Biochemist: The target is a bacterial Nudix hydrolase domain-containing protein, and the site is a strand edge where glutamates sit among hydrophobic side chains. How does a minibinder satisfy backbone, charge and grease at once?

Target: MIRIDFYELQEYQSYELTFVIICAVYKKQWVFVRHKDRNTWEIPGGHIEVGETPDEAAKREIYEETGAIKHNLKAICDYSVESANGKRYGRLYYGQIEAFKGELEYEIEEIMFSDEWPSRLTYADIQPVLLEEVKRRIRSEDKETVNKM

Starting binder: QIRKDENGEPYRIYTARGRYKDGSGPAYIAFRAKADPDSPEYEEQLRRAEARARRLAEENDLDFVSLS

Computed backbone of the complex, before any changes:
Amino acid sequence: MIRIDFYELQEYQSYELTFVIICAVYKKQWVFVRHKDRNTWEIPGGHIEVGETPDEAAKREIYEETGAIKHNLKAICDYSVESANGKRYGRLYYGQIEAFKGELEYEIEEIMFSDEWPSRLTYADIQPVLLEEVKRRIRSEDKETVNKM
Amino acid sequence: QIRKDENGEPYRIYTARGRYKDGSGPAYIAFRAKADPDSPEYEEQLRRAEARARRLAEENDLDFVSLS
């Protein structure tokens, strides 16, 4: 049984962040990656390295996994995943990719651009929930902006 | 566009375009593959890239549309 919770961004957190996940779009489609050693797809992301801020990790990971060289990243919220193995925390980003280096990094076998989830997911119980939360928060922000017009 | 990898081997990025069975899409899958226009094996390299694109579409429940 897996439990996922979401947290507002704060100046200080009572928990330690270990991951960043970047819900990225290119030409209005979601970006998924498949690592060379896997037959499943996932949203770009990875571990925060020693000495990195979450923002630094997100910028590094989107580049390393997609080759994105021009992009806008926005931190959306934090999340936790609790399972039998414990509770881990990450930061969710929304990324708008504008340009790629034009090369695939050697760990990445394929990149998919799609409005729909790929059929085989590495983290099927987790990442769809995360992406839906990002979508929900972005739509809420868009409605607020339109209402002020 | 033909590029060179870290060993000087020519490659390009191909994009397989597909469509979901319900008619939604398109979806795109980008991958790198060997591409040496000066090689006597170039036509085989192109055939292998298309075969891979068709396999990628099938594996992801897409009808293959085109390779670019």
């Amino acid at each position: 049984m897996i439990r996922i919770d979401f947290y507002e961004l704060q100046e200080y957190q009572s928990y330690e962040l270990t991951f960043v996940i970047i819900c990225a779009v290119y030409k209005k489609q979601w970006v998924f990656v498949r690592h060379k050693d896997r037959n499943t797809w996932e949203i770009p992301g990875g571990h925060i390295e020693v000495g990195e801020t979450p923002d630094e990790a997100a910028k590094r990971e989107i580049y390393e996994e997609t080759g994105a060289i021009k992009h806008n990243l926005k931190a959306i919220c934090d999340y936790s995943v609790e399972s039998a193995n414990g509770k881990r925390y990450g930061r969710l980003y929304y990324g708008q990719i504008e340009a790629f280096k034009g090369e695939l990094e050697y760990e990445i076998e394929e990149i998919m651009f799609s409005d729909e989830w790929p059929s085989r997911l590495t983290y099927a119980d987790i990442q769809p929930v995360l992406l839906e939360e990002v979508k929900r928060r972005i739509r809420s922000e868009d409605k607020e902006t339109v209402n002020k017009m | 566009q033909i590029r060179k990898d870290e060993n000087g081997e020519p490659y390009r990025i191909y994009t397989a375009r597909g469509r979901y069975k319900d008619g939604s899409g398109p979806a795109y899958i980008a991958f790198r593959a060997k591409a040496d226009p000066d090689s006597p094996e170039y036509e085989e390299q192109l055939r292998r890239a298309e075969a891979r694109a068709r396999r990628l579409a099938e594996e992801n429940d897409l009808d293959f549309v085109s390779l670019s």

Structural biologist: The structures and outcomes here all come from computation, with nothing measured at the bench. The binder's third strand pairs with target I111 and F113, while its helix faces target W41, E109, E110 and M112.

Biochemist: What does A30I+E59M+N60R do to the binder?

Structural biologist: It makes a far poorer predicted binder, with no reliable pose. In the starting design, our reference, A30 pairs with target I111, E59 forms a salt bridge with target R120, and N60 hydrogen-bonds to target W41. Swapping that acid out and bringing an arginine near R120 may hurt, but the changes can't be separated.

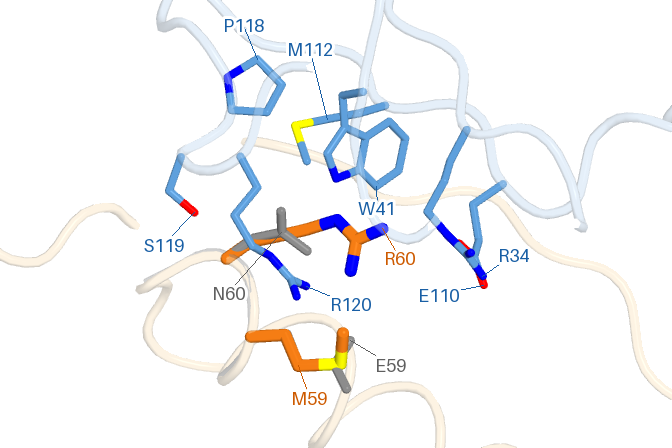
N60R and E59M overlaid on the earlier pose near target W41 and R120, with old side chains gray, new ones orange and target residues blue. The close-ups each come from a single predicted structure, whose polar contacts are dashed; the discussion ignores those that don't recur across predictions.

Biochemist: And A30G alone?

Structural biologist: It ranks about level, so the reference stays. Glycine keeps the backbone hydrogen bonding to target I111, which needs no side chain.

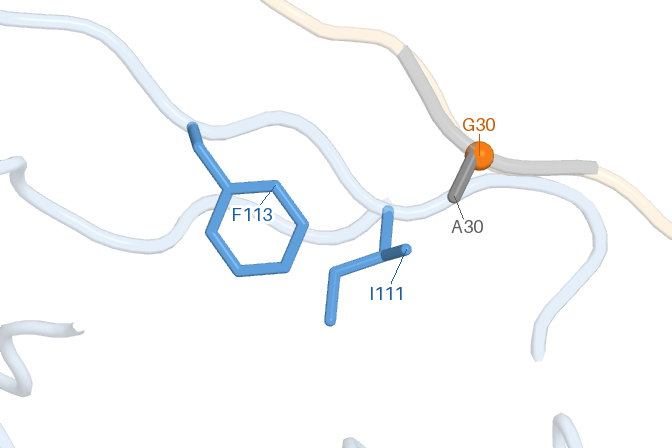
A30G beside target I111 and F113.

Biochemist: How about I13L+A27I+N60Y?

Structural biologist: The modelled interaction gets much weaker. L13 adds contact with target G102, and I27 rests on target M112 and S114. Y60 still hydrogen-bonds to target W41 but loses M112, and binder R3 loses its bond to target G102. The ring may be too large, though it isn't tested alone.

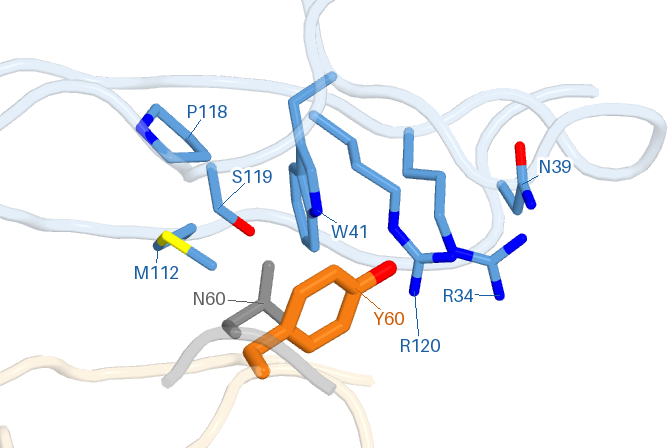
N60Y near target W41 and M112.

Biochemist: What about P10Y, in the second strand?

Structural biologist: That is a better predicted binder and becomes the reference. Neither residue touches the target consistently, but binder Y11 gains a hydrogen bond to target E103, and binder R52 one to the target's E109 backbone. Replacing proline restores a backbone NH and may let the strand settle differently.

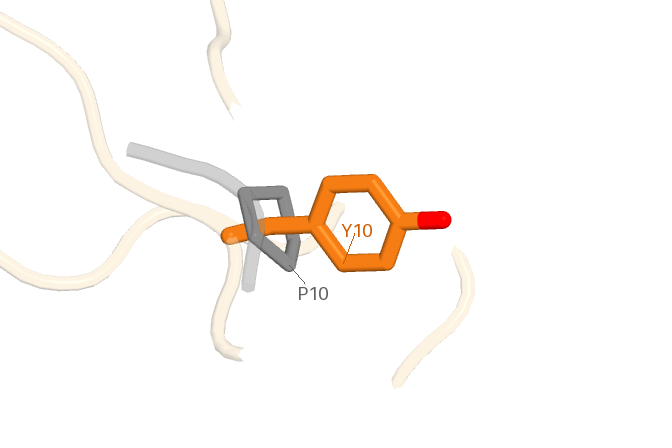
P10Y, with no target residue close enough to draw.

Biochemist: And Y28T, in the third strand?

Structural biologist: It ranks lower. Threonine preserves the backbone pairing with target F113 but loses the ring's packing against F113 and target Q29, so that cover seems to matter.

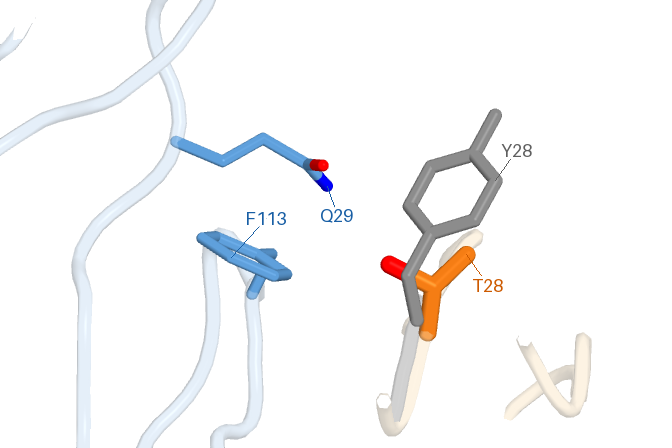
Y28T beside target Q29 and F113.

Biochemist: Does R32K make a difference?

Structural biologist: Predicted binding hardly moves, and R32 stays. Arginine hydrogen-bonds to the target's L104 backbone, whereas lysine only brushes that residue. Binder R52 also loses its bond to the target's E109 backbone, so both bonds look dispensable.

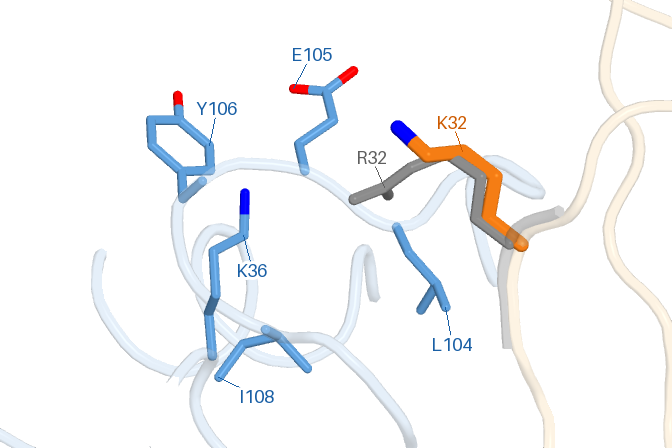
R32K near target L104 and E105.

Biochemist: What happens with F31L?

Structural biologist: It ranks far lower, without a trustworthy pose. F31 only grazes target L104, E109 and E110, so its contacts don't explain this. Perhaps the ring supports the binder's own fold.

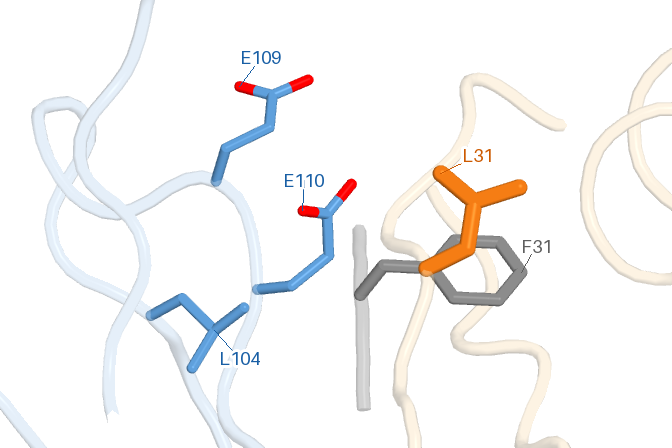
F31L overlaid on the earlier pose near target L104, E109 and E110.

Biochemist: And A27K+R52E+L56N?

Structural biologist: This is a much poorer predicted binder, and no dependable complex emerges. In the reference, A27 lies against target S114, R52 forms salt bridges with target E109 and E110, and L56 leans on E110. An acid facing two acids is a plausible culprit, though not an isolated one.

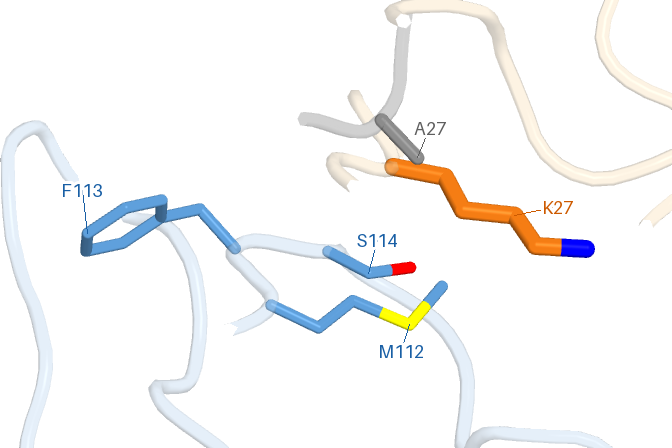
A27K overlaid on the earlier pose near target M112, F113 and S114.

Biochemist: What of D61H, in the loop after the helix?

Structural biologist: The rank is essentially unchanged, so D61 remains. Its hydrogen bond to target S119 goes, while the binder's E59 backbone picks one up. Binder N60 also loses its bond to target W41, apparently at little cost.

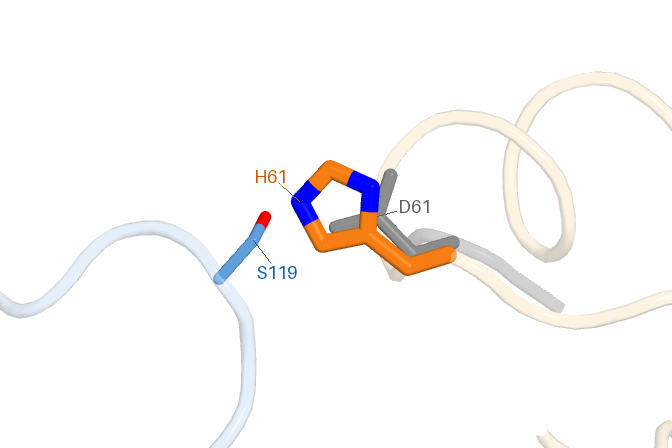
D61H beside target S119.

Biochemist: How does R52Y+E59L+N60M fare?

Structural biologist: The modelled interaction weakens sharply. Y52 trades the salt bridges for hydrogen bonds to target R34 and E110, and L59 bonds through its backbone to target S119. M60 touches target W41 and P118 but gives up asparagine's hydrogen bonds and its contact with target M112. Losses at 52 or 60 could each contribute.

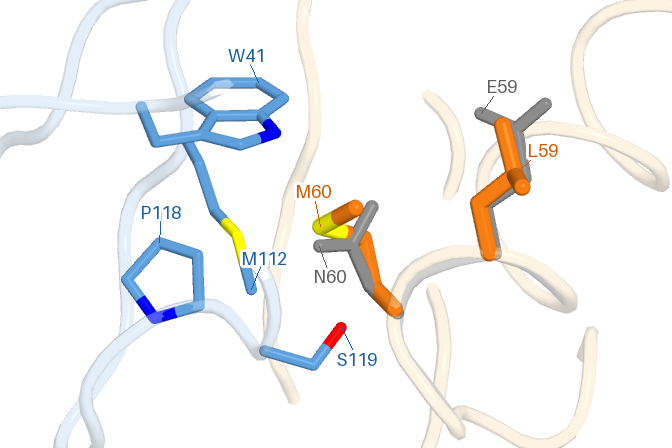
N60M and E59L near target W41, P118 and S119.

Biochemist: And R3F+Y20W+Y28N?

Structural biologist: That variant ranks far lower. W20 keeps the hydrogen bond to target S114 and spreads onto target M112, W117 and P118. However, F3 loses arginine's bond to target G102 and salt bridge with target E103, while N28 loses the ring packing, as T28 does. Those losses may outweigh any gain.

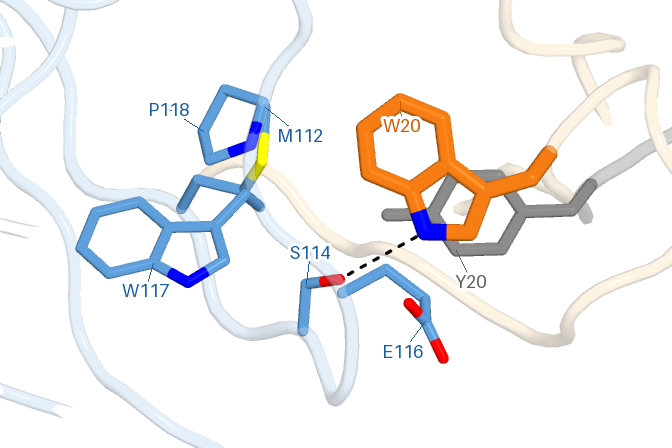
Y20W near target M112, S114, E116, W117 and P118.

Biochemist: What about I29V+F31L+R52L?

Structural biologist: Predicted binding is much weaker, with no credible pose. The changes trim I29, which lies on target E110 and M112, and remove R52's charge. But F31L does this much alone, so we learn little about the other two.

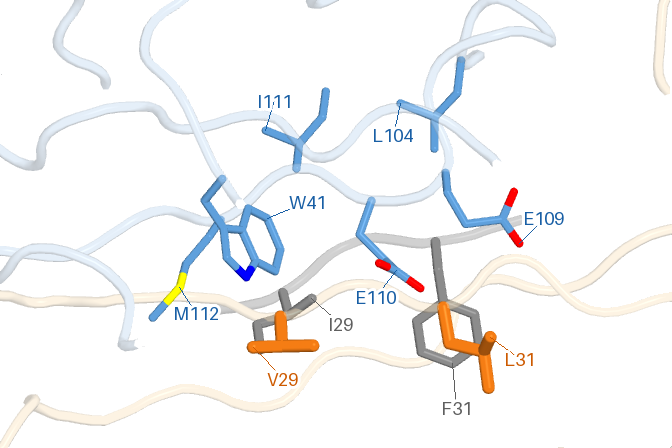
I29V and F31L overlaid on the earlier pose near target E110 and M112.

Biochemist: And I13R+Y20E+I29V?

Structural biologist: It is a far poorer predicted binder that can't be placed reliably. I13 ordinarily nestles against target E103 and L104, and Y20 against target E116. Both become charged, with E20 possibly repelled by E116, and I29 shrinks too. Any of these could be responsible.

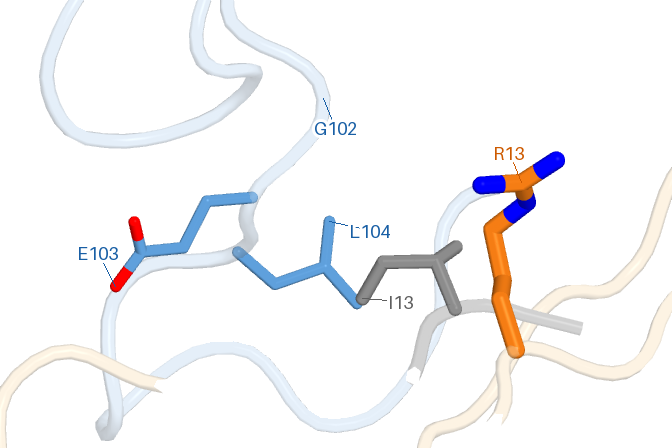
I13R overlaid on the earlier pose near target G102, E103 and L104.

Biochemist: What does L56F do in the helix?

Structural biologist: The modelled interaction gets far weaker. Leucine rests on target E110, whereas phenylalanine reaches target M112. Binder I29 and N60 both lose M112, and N60 its bond to target W41, suggesting that the ring crowds out its neighbours.

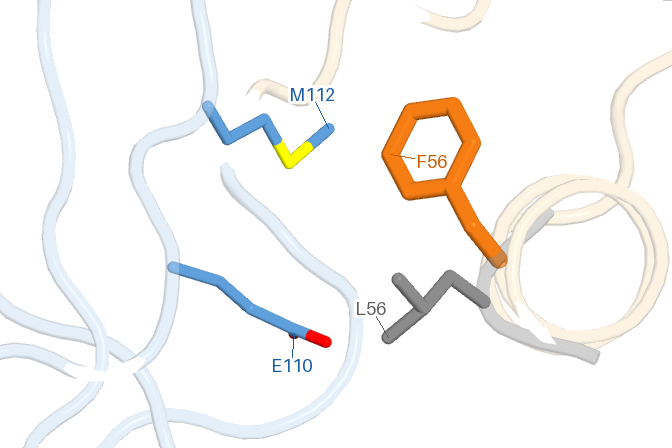
L56F near target E110 and M112.

Biochemist: And P26D+L56T+N60D?

Structural biologist: It ranks about the same and isn't carried forward. D26 retains the backbone bond to target Q29, and T56 hydrogen-bonds to target E110. D60, shaped much like asparagine, keeps target W41 and M112 and adds a salt bridge with target R120. Compact polar residues seem to fit here.

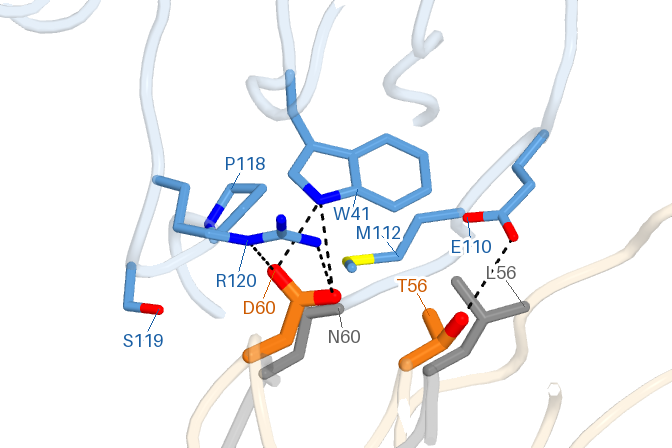
N60D and L56T near target W41, E110, M112 and R120.

Biochemist: How about N60F?

Structural biologist: It falls far down the ranking. The ring touches target W41, but the hydrogen bonds to W41 and target S119 vanish, along with the contact on target M112. Further off, binder I13 leaves target L104. As with tyrosine, bulk may be the trouble.

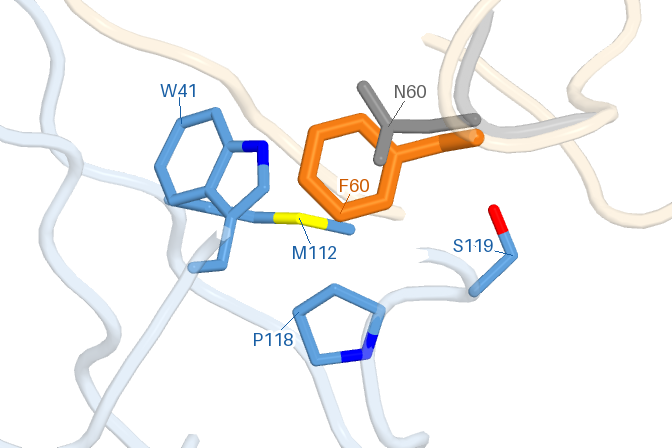
N60F near target W41, M112, P118 and S119.

Biochemist: And Y20W+R32Q+E59K?

Structural biologist: The modelled interaction gets stronger, making this the reference. W20 keeps tyrosine's contacts with target S114 and E116 and extends over target M112 and P118. Q32 retains the hydrogen bond to target L104 and now also lies against it. E59 had only been brushing target S119, and K59 bonds through its backbone to target R120. The broader indole is an attractive explanation, but the credit can't be divided.

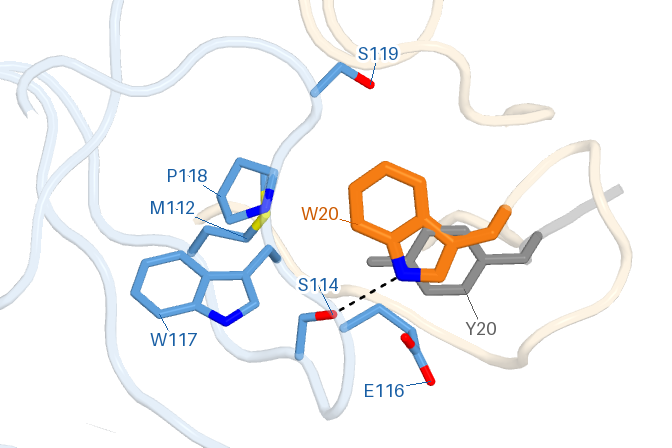
Y20W near target M112, S114, E116 and P118.

Biochemist: What about A30Y?

Structural biologist: Predicted binding holds steady, so A30 stays. Tyrosine keeps the pairing with target I111 and adds packing on target F100 and F113, to no evident benefit.

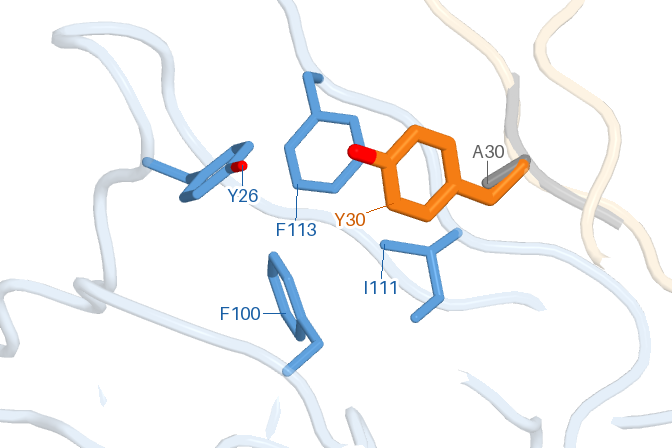
A30Y near target F100, I111 and F113.

Biochemist: And N60M by itself?

Structural biologist: That is a far poorer predicted binder, lacking a convincing pose. Asparagine hydrogen-bonds to target W41 and fits against it and target M112. Methionine is longer and nonpolar, and presumably can't reproduce that fit.

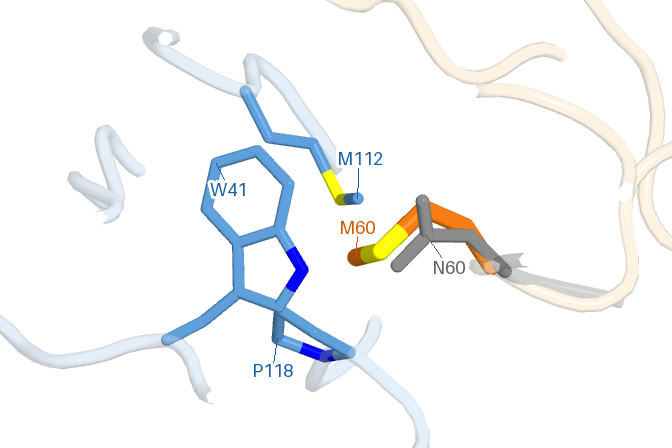
N60M overlaid on the earlier pose near target W41, M112 and P118.

Biochemist: Which design comes out best overall?

Structural biologist: The one carrying P10Y+Y20W+R32Q+E59K. It ranks far above the start, and its interface is confidently predicted.

Final binder: QIRKDENGEYYRIYTARGRWKDGSGPAYIAFQAKADPDSPEYEEQLRRAEARARRLAEKNDLDFVSLS

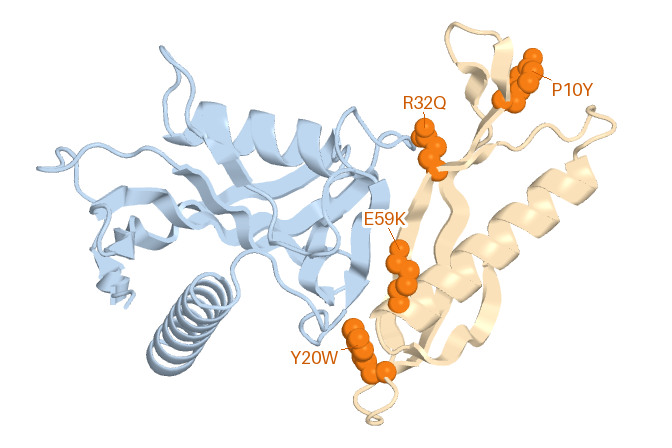
The whole final complex, target pale blue and binder pale orange, with side chains that differ from the start as orange spheres.

Biochemist: So what does this target want from a binder?

Structural biologist: The predictions favor backbone pairing from binder positions 28 and 30 to target F113 and I111, with an aromatic ring at 28 and wide latitude at 30. They favor phenylalanine over leucine at 31, and tyrosine over proline at 10, probably for indirect reasons.

Around target W41, E110 and M112, they favor a compact polar residue at 60, asparagine or perhaps aspartate, and a modest side chain at 56. Avoid an aromatic ring at either, or methionine at 60.

Less certainly, since these positions only change in combination, they favor arginines at 3 and 52 facing the target's glutamates, isoleucines at 13 and 29, and tryptophan at 20 across target M112 and P118, accompanied by Q32 and K59. Placing acids opposite the target's glutamates looks risky.